The target is a helix-turn-helix transcriptional regulator from Enterobacterales.

Target sequence: MINESPKQTNFTTILLLPTKELRLERGIHQAQLAERIGKSPSSLAKIEAGKSPLTMDVFLAYCGALMVSPSAVMATAERYAALLSSKGWCILQSSLEDKDDDLLKASQEYYSSPGYKRRVNMNNIMPSALNGPIFYQNGNVDGLTVFMFALFPKCKQQQLEVIDQFPFQIN

Starting minibinder: PPLFPGVPEGSPAYQLLDEARERILAAAAPDPFQADDQLDVVNDLLRQVPAGGDNPSEETLDNLEFVADILERLQ

Computed backbone of the complex, before any changes:
């Protein structure tokens, strides 16, 4: 008998993550973006944390402020939705409470993780948020780390580990 | 100028938000980009907290819970 429910999320959470990653990729602070879209800093922070809805009006304003095509971000979200579905996730069309949204919970854990802190400090070149996921012949998948963290226990373990060694960055 | 206009000193809301500022600043060296964003959130919430209320609004309670989540995710 199968007692384990499949993991679940909704499409808005899937869309939120590439949208947030585009802001991070461009080095734009939440307060700067909030000003451009007519929101206060705490309002945008709640939206990006999934505590307030990412409405269509906000999404379009967000894309306009970043000078990206909303269709490109939507297509990226659709590719990640397909990836999640291929791994057995249920993608709902209705809103979920935070406790029931497994992708949202994983994202909150990732963005507070030691791995995320190392990402900022290592000055690594990250692929554009709009270029993933990438499928390799050996069955491996690469893409936005927040999605890999949610999908793959090995990636999650790597991001949660505290590394004794701290690499130095040279500017 | 006062750091948190409109928030009475010594109130539980002021103490929580002042602690949040200290913890964010202490965590800033490894993640200065995130620390700036979190500080902007805390300062924005401080401007919204009504002075002296014993019965905070539902929005104020949600905002304080959001700050508590930020603090829990800091070291």
């Amino acid at each position: 008998m199968i007692n384990e429910s499949p993991k679940q999320t909704n499409f808005t959470t899937i869309l939120l993550l590439p949208t947030k990653e585009l802001r991070l990729e461009r080095g734009i602070h939440q307060a700067q973006l909030a000003e451009r879209i007519g929101k206060s800093p705490s309002s945008l922070a709640k939206i990006e944390a999934g505590k307030s809805p990412l409405t269509m009006d906000v999404f379009l304003a967000y894309c306009g402020a970043l000078m990206v095509s909303p269709s490109a971000v939507m297509a990226t979200a659709e590719r990640y939705a397909a990836l999640l579905s291929s791994k057995g996730w249920c993608i709902l069309q209705s809103s979920l409470e935070d406790k029931d949204d497994d992708l949202l919970k994983a994202s909150q854990e990732y963005y507070s993780s030691p791995g995320y802190k190392r990402r900022v400090n290592m000055n690594n070149i990250m692929p554009s948020a709009l270029n993933g996921p990438i499928f390799y012949q050996n069955g491996n998948v690469d893409g936005l780390t927040v999605f890999m963290f949610a999908l793959f226990p090995k990636c999650k373990q790597q991001q949660l580990e505290v590394i004794d060694q701290f690499p130095f960055q040279i500017n | 100028p006062p750091l948190f206009p409109g928030v009475p000193e010594g109130s539980p809301a002021y103490q929580l938000l002042d602690e949040a500022r200290e913890r964010i600043l202490a965590a800033a060296a490894p993640d200065p980009f995130q620390a700036d964003d979190q500080l902007d959130v805390v300062n924005d919430l401080l401007r919204q907290v009504p002075a002296g209320g014993d019965n905070p609004s539902e929005e104020t309670l949600d905002n304080l819970e959001f700050v508590a989540d930020i603090l829990e995710r800091l070291q």

All structures and binding effects described here were computed, and none was measured.

The first step made three substitutions in the binder's second helix: Gln34→Met, Asp36→Glu and Asp44→Gln. Predicted binding was weaker. Neither this variant nor the starting design could be placed reliably on the target, so no contacts explained the difference. The starting design remained the incumbent, the best so far and the basis for the next step.

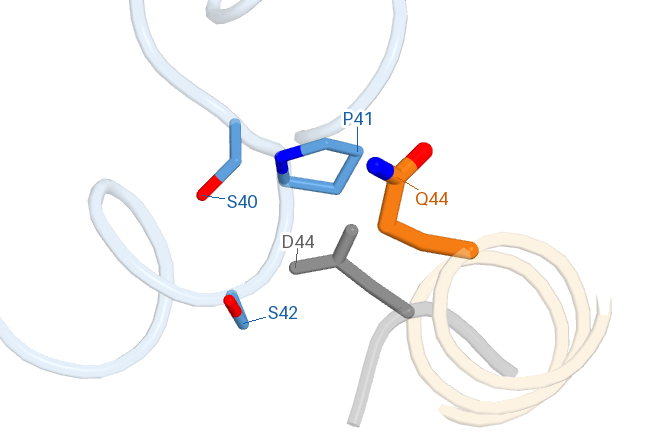
Asp44→Gln beside target Ser40, Pro41 and Ser42, with the old side chain in gray, the new one in orange and target residues in blue. In every panel, a dashed line is a polar contact in that particular model; the discussion ignores those that don't recur across predictions.

Pro30→Glu, in the binder's first helix, strengthened predicted binding and was carried forward. The binder now had a well-defined position, in which Glu30 formed a salt bridge with target Lys117. The charge pairing may have helped, but so may the removal of proline, whose ring restricts the backbone and fits poorly in most helical positions.

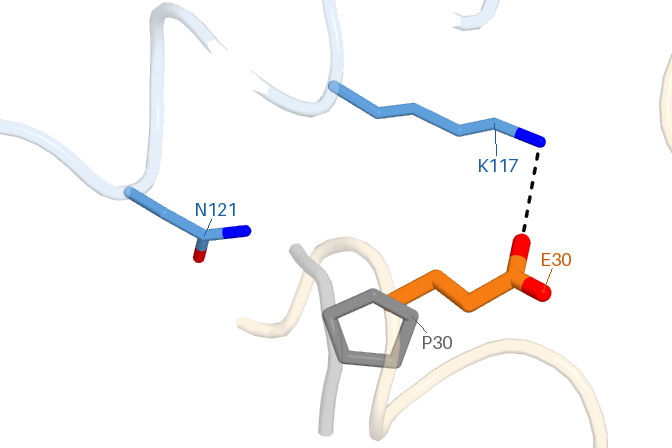
Pro30→Glu with target Lys117 and Asn121.

Next door, in a binder loop, Asp31→Val made predicted binding much weaker. Asp31 had only grazed target Tyr116, Lys117 and Val120, yet the valine variant had no dependable docking position. Such light contacts hardly explained the loss. Aspartate often stabilizes turns and the starts of helices, so its role may have been to shape the binder.

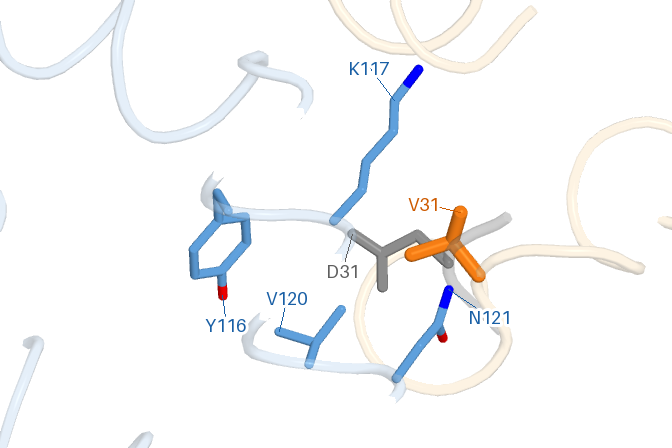
Asp31→Val near target Tyr116, Lys117, Val120 and Asn121.

Asp31→Asn, Phe33→Tyr and Arg73→Lys were tried together, and predicted binding fell sharply. In the incumbent, Phe33 on the second helix lay against target Gly27, Ile28 and His29, while Arg73 on the third helix hydrogen-bonded to target Gln108. Although each substitution was chemically conservative, the variant could not be placed reliably, and no single change could be blamed.

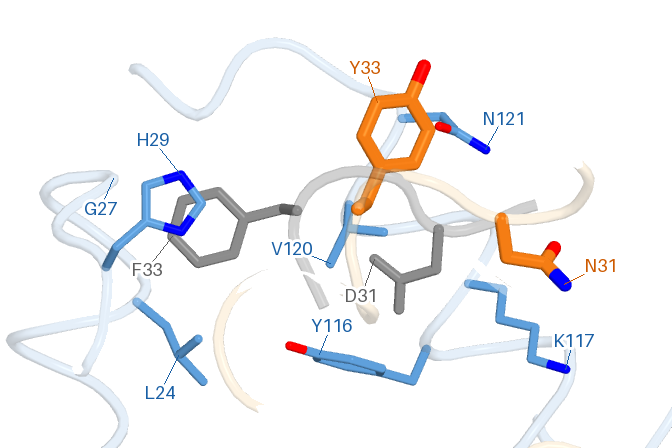
Phe33→Tyr and Asp31→Asn, overlaid on the earlier design's pose, near target Leu24, Gly27, His29, Lys117 and Val120.

With Asp31→Tyr, Asp37→Tyr and Asp40→Leu, predicted binding was far weaker. Binder Asp37, on the second helix, had formed a salt bridge with target Arg23 and hydrogen bonds to His29 and the backbone of Gln30. Binder Asp40 had rested against target Ala31. The variant had no clear binding mode, plausibly because tyrosine could not reproduce that polar network, though Asp31 had again been replaced too.

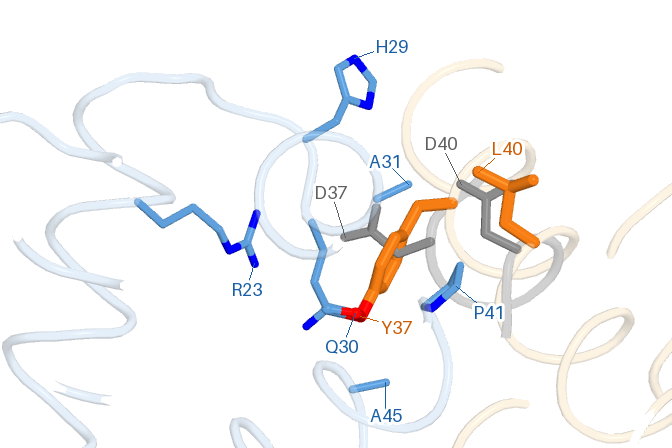
Asp37→Tyr and Asp40→Leu with target Arg23, His29, Gln30 and Ala31.

Asp37→His on its own weakened predicted binding greatly, leaving the binder's placement uncertain. Histidine can form hydrogen bonds, but it is bulkier than aspartate and lacks its negative charge. The site beside target Arg23 and His29 appeared to favor a compact carboxylate.

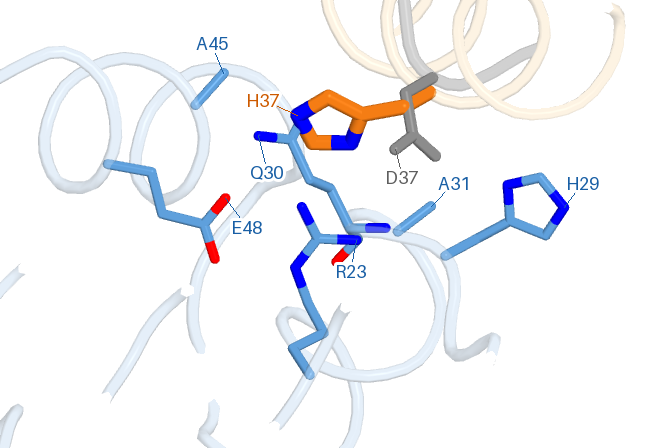
Asp37→His, overlaid on the earlier design's pose, among target Arg23, His29, Gln30 and Ala31.

Farther along the second helix came Leu45→Val. Predicted binding was much stronger, and the variant became the incumbent. Leucine had pressed against target Ser42, whereas the shorter valine only brushed it. Contacts appeared elsewhere: binder Glu30 settled against target Lys117, binder Asp31 against target Val120, and binder Asp62 formed a salt bridge with target Lys46. Trimming this side chain may have let the whole binder sit more snugly.

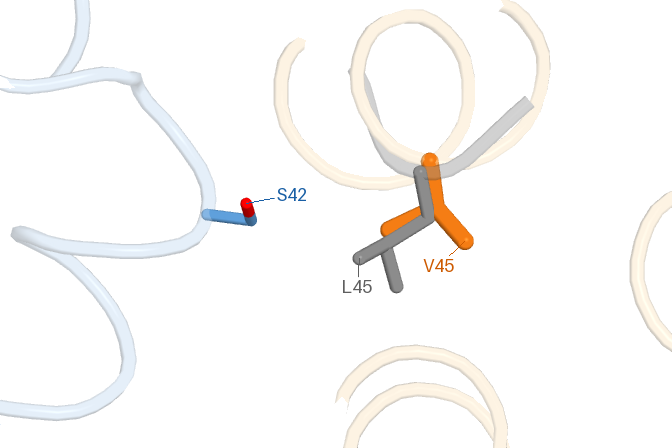
Leu45→Val beside target Ser42.

The combination of Asp44→Thr, Gln48→Val and Arg73→Asp left predicted binding far weaker. Binder Asp44 had touched target Pro41 and hydrogen-bonded to both the backbone and side chain of Ser42, which also bonded to binder Gln48. Valine's side chain cannot form such bonds, threonine offers a different geometry, and aspartate at 73 may have been too short to reach target Gln108. Any of these could have contributed, but the variant gave no trustworthy complex to inspect.

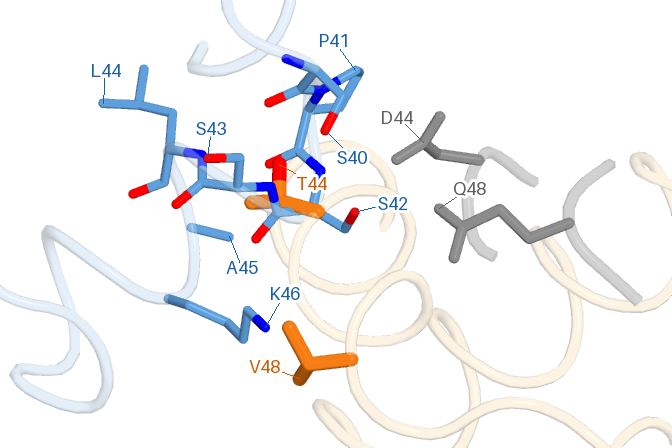
Asp44→Thr and Gln48→Val, overlaid on the earlier design's pose, along target Ser40 through Lys46.

Asp36→Gln, Leu46→Ala and Pro50→Ala, all in the second helix, gave stronger predicted binding, and all three were kept. Gln36 lay against target His29 just as aspartate had, and binder positions 46 and 50 made no lasting contact with the target before or after. The contacts therefore did not explain the gain. Glutamine and alanine suit helices better than aspartate and proline, so a steadier helix was one possibility.

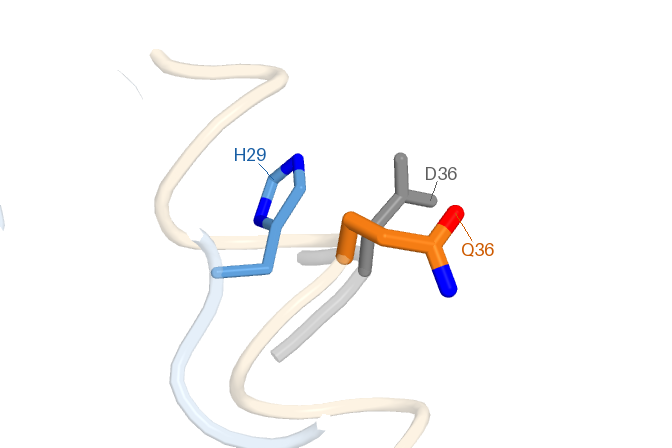
Asp36→Gln next to target His29.

The next step combined Gln36→Gly, Asp37→Ser and the reversion Val45→Leu. Predicted binding dropped steeply. Gly36 lost touch with target His29, Ser37 lacked the salt bridge to target Arg23, and Leu45 again pressed on target Ser42. The binder shifted, gaining contacts with target Pro41 and Ala45, while its Glu30 lost the salt bridge to Lys117 and its Phe33 left Leu24 and Gly27. The new contacts apparently did not compensate, although the three substitutions' effects could not be separated.

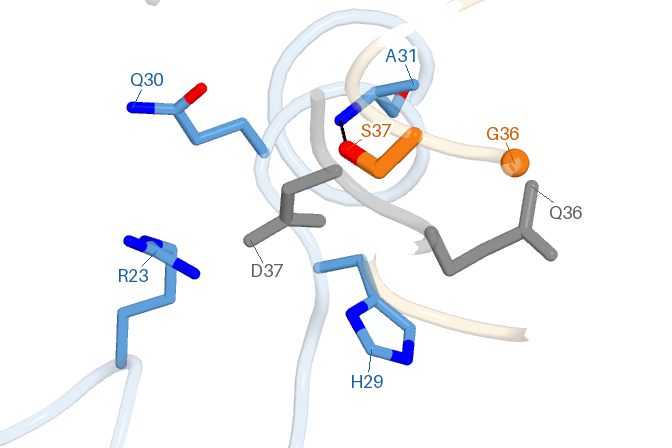
Asp37→Ser and Gln36→Gly with target Arg23, His29, Gln30 and Ala31.

After Glu30→Val, predicted binding was essentially unchanged, and the incumbent kept glutamate. Valine gave up the salt bridge but still lay against target Lys117, and its backbone still hydrogen-bonded to target Asn121. This suggested that the earlier gain at position 30 owed more to removing proline than to adding a charge.

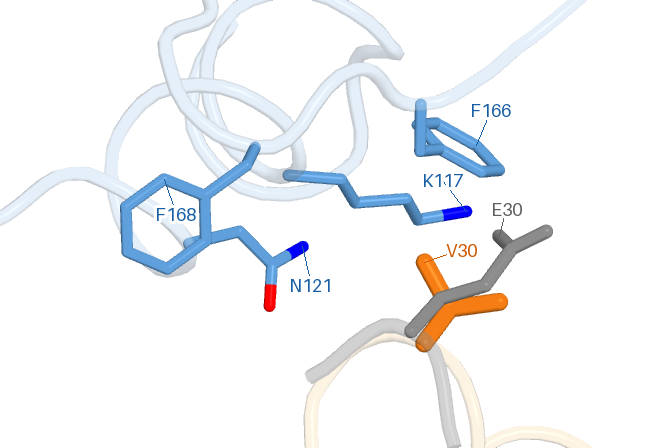
Glu30→Val near target Lys117, Asn121, Phe166 and Phe168.

Phe33→Ile weakened predicted binding. The binder's phenylalanine ring had spread across target Leu24, Gly27, Ile28 and His29, but isoleucine reached only His29, and binder Asp37 also lost its packing against that histidine. A shorter, branched side chain seemed unable to cover this surface as a flat ring did.

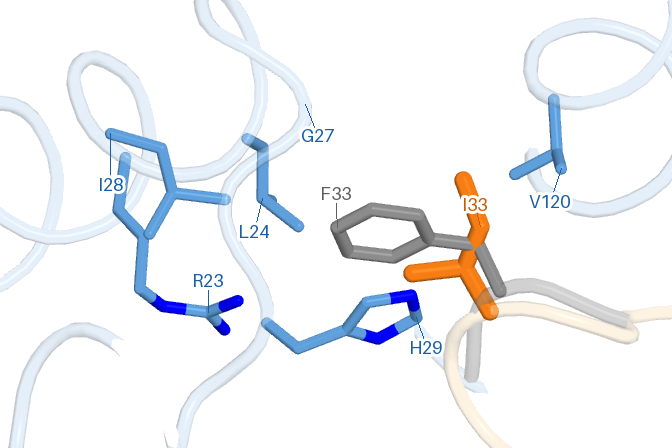
Phe33→Ile with target Leu24, Gly27, Ile28 and His29.

Val41→Ile, in the second helix, made little difference to predicted binding and was not retained. The larger side chain kept valine's contact with target Ser42 and also reached Ala45. There seemed to be room for another carbon here, but no evident reward for it.

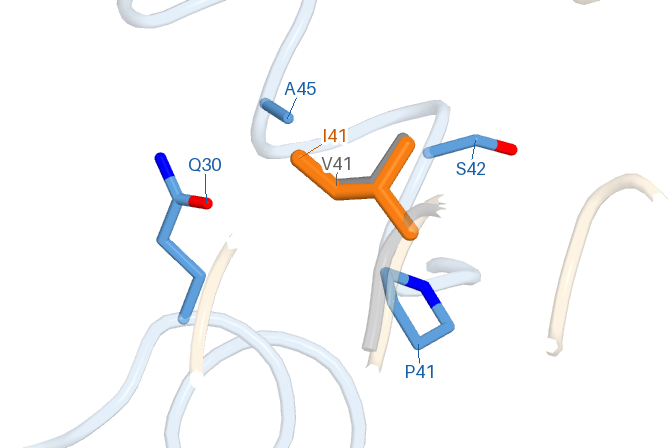
Val41→Ile among target Gln30, Pro41, Ser42 and Ala45.

When Val41→Phe was joined by Gln48→Glu and Asn63→Asp, predicted binding became much weaker. Phe41 touched target Ser42 and Ala45, Glu48 kept the hydrogen bond to Ser42, and Asp63, on the third helix, made a salt bridge with target Lys46 where asparagine had made a hydrogen bond. Binder Asp44 even gained packing against Ser42. These contacts did not account for the loss. The ring's bulk, or more negative charge on an already acidic binder, might have been responsible.

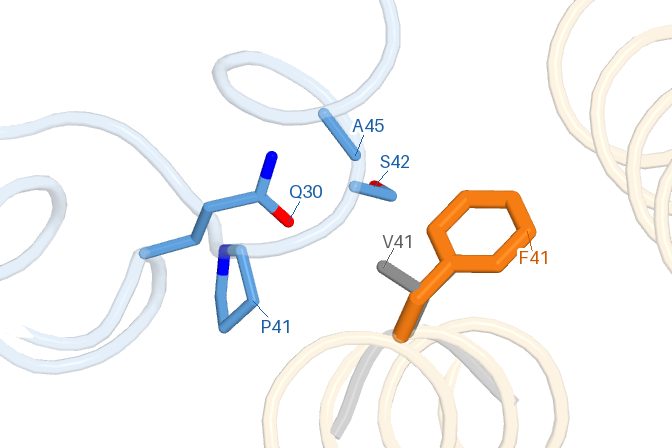
Val41→Phe among target Gln30, Pro41, Ser42 and Ala45.

Asp37→Asn resulted in weaker predicted binding. Asparagine, nearly the same shape but neutral, preserved the hydrogen bonds to target His29 and the Gln30 backbone. It lost the salt bridge to Arg23 and the packing against His29. Together with the larger penalty for histidine, this implied that both charge and size mattered at binder position 37.

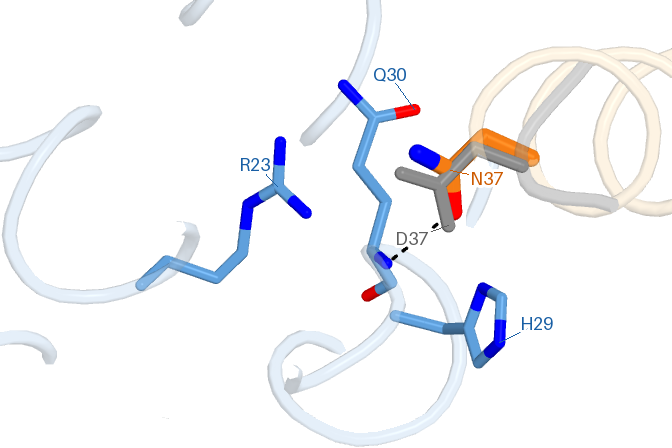
Asp37→Asn with target Arg23, His29 and Gln30.

With Phe33→Leu, predicted binding was weaker than the incumbent's. Leucine touched target Gly27 and His29 but missed Leu24 and Ile28. As with isoleucine, being hydrophobic was apparently not enough without the breadth of the ring.

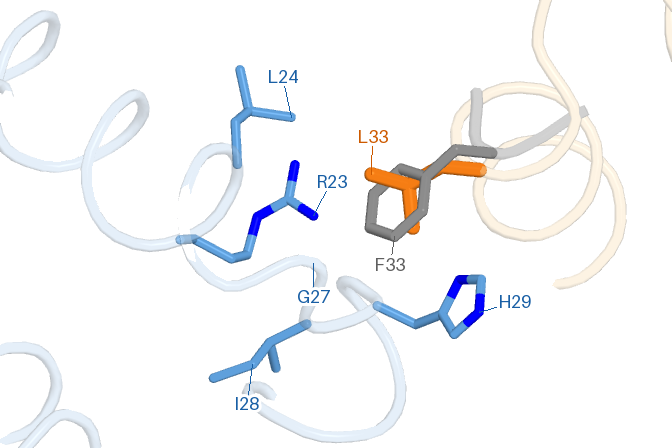
Phe33→Leu near target Arg23, Leu24, Gly27, Ile28 and His29.

Asp44→Gln, this time alone, left predicted binding about level, so aspartate stayed. Glutamine reproduced the contact with target Pro41 and the hydrogen bonds to Ser42. Nearby, binder Val41 gained a contact with Pro41, while binder Gln48 lost its bond to Ser42. Position 44 seemed to depend more on hydrogen bonding than on charge.

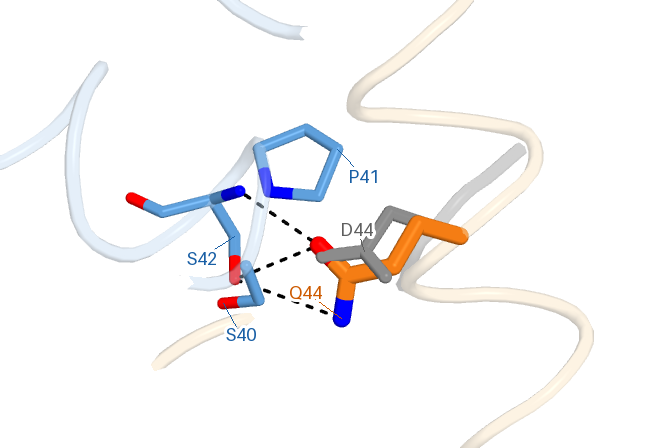
Asp44→Gln beside target Ser40, Pro41 and Ser42.

Asp40→Met had no appreciable effect on predicted binding and was not adopted. Methionine rested on target Ala31 as aspartate had, and binder Gln36 picked up a hydrogen bond to target His29. That such different side chains fared alike suggested a tolerant position.

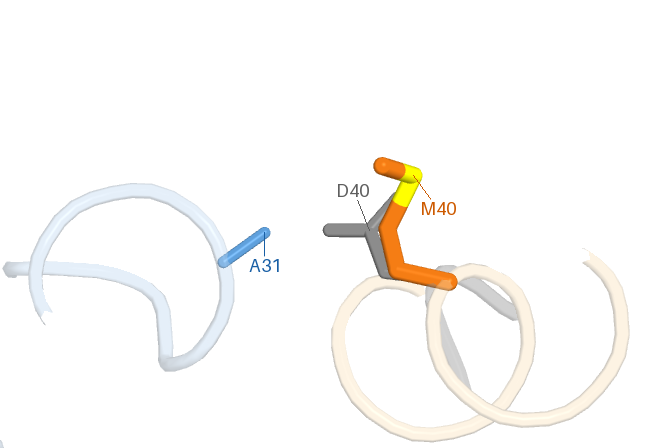
Asp40→Met next to target Ala31.

The best design overall carried Pro30→Glu, Asp36→Gln, Leu45→Val, Leu46→Ala and Pro50→Ala. Its modelled interface was well defined, and its predicted binding was far stronger than that of the starting design.

Final sequence: PPLFPGVPEGSPAYQLLDEARERILAAAAEDPFQAQDQLDVVNDVARQVAAGGDNPSEETLDNLEFVADILERLQ

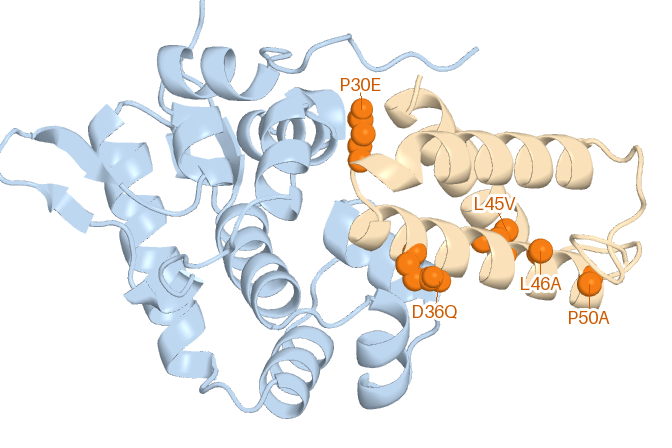
The final complex, with the target in pale blue, the binder in pale orange and the side chains that differ from the start as orange spheres.

Against this target, the predictions favored a binder whose second helix presents phenylalanine at 33, to cover target Leu24 and the Gly27 to His29 loop, and aspartate at 37, to pair with target Arg23 and hydrogen-bond to His29 and Gln30. Around target Ser42, they favored a hydrogen-bonding aspartate or glutamine at binder position 44, valine or isoleucine at 41, and valine over leucine at 45. In the best design, binder Gln48 also bonded to Ser42. Its third helix added Asp62 and Asn63 against target Lys46, Phe66 across target Ala45, Lys46, Ala49 and Lys51, and Arg73 against target Gln108, though neither these residues nor Gln48 were varied alone.

Binder position 30 accepted glutamate or valine, and position 40 aspartate or methionine. The predictions argued against proline at 30, replacing the loop's Asp31, exchanging the ring at 33 for an aliphatic side chain, removing the negative charge at 37, and adding bulk at 45.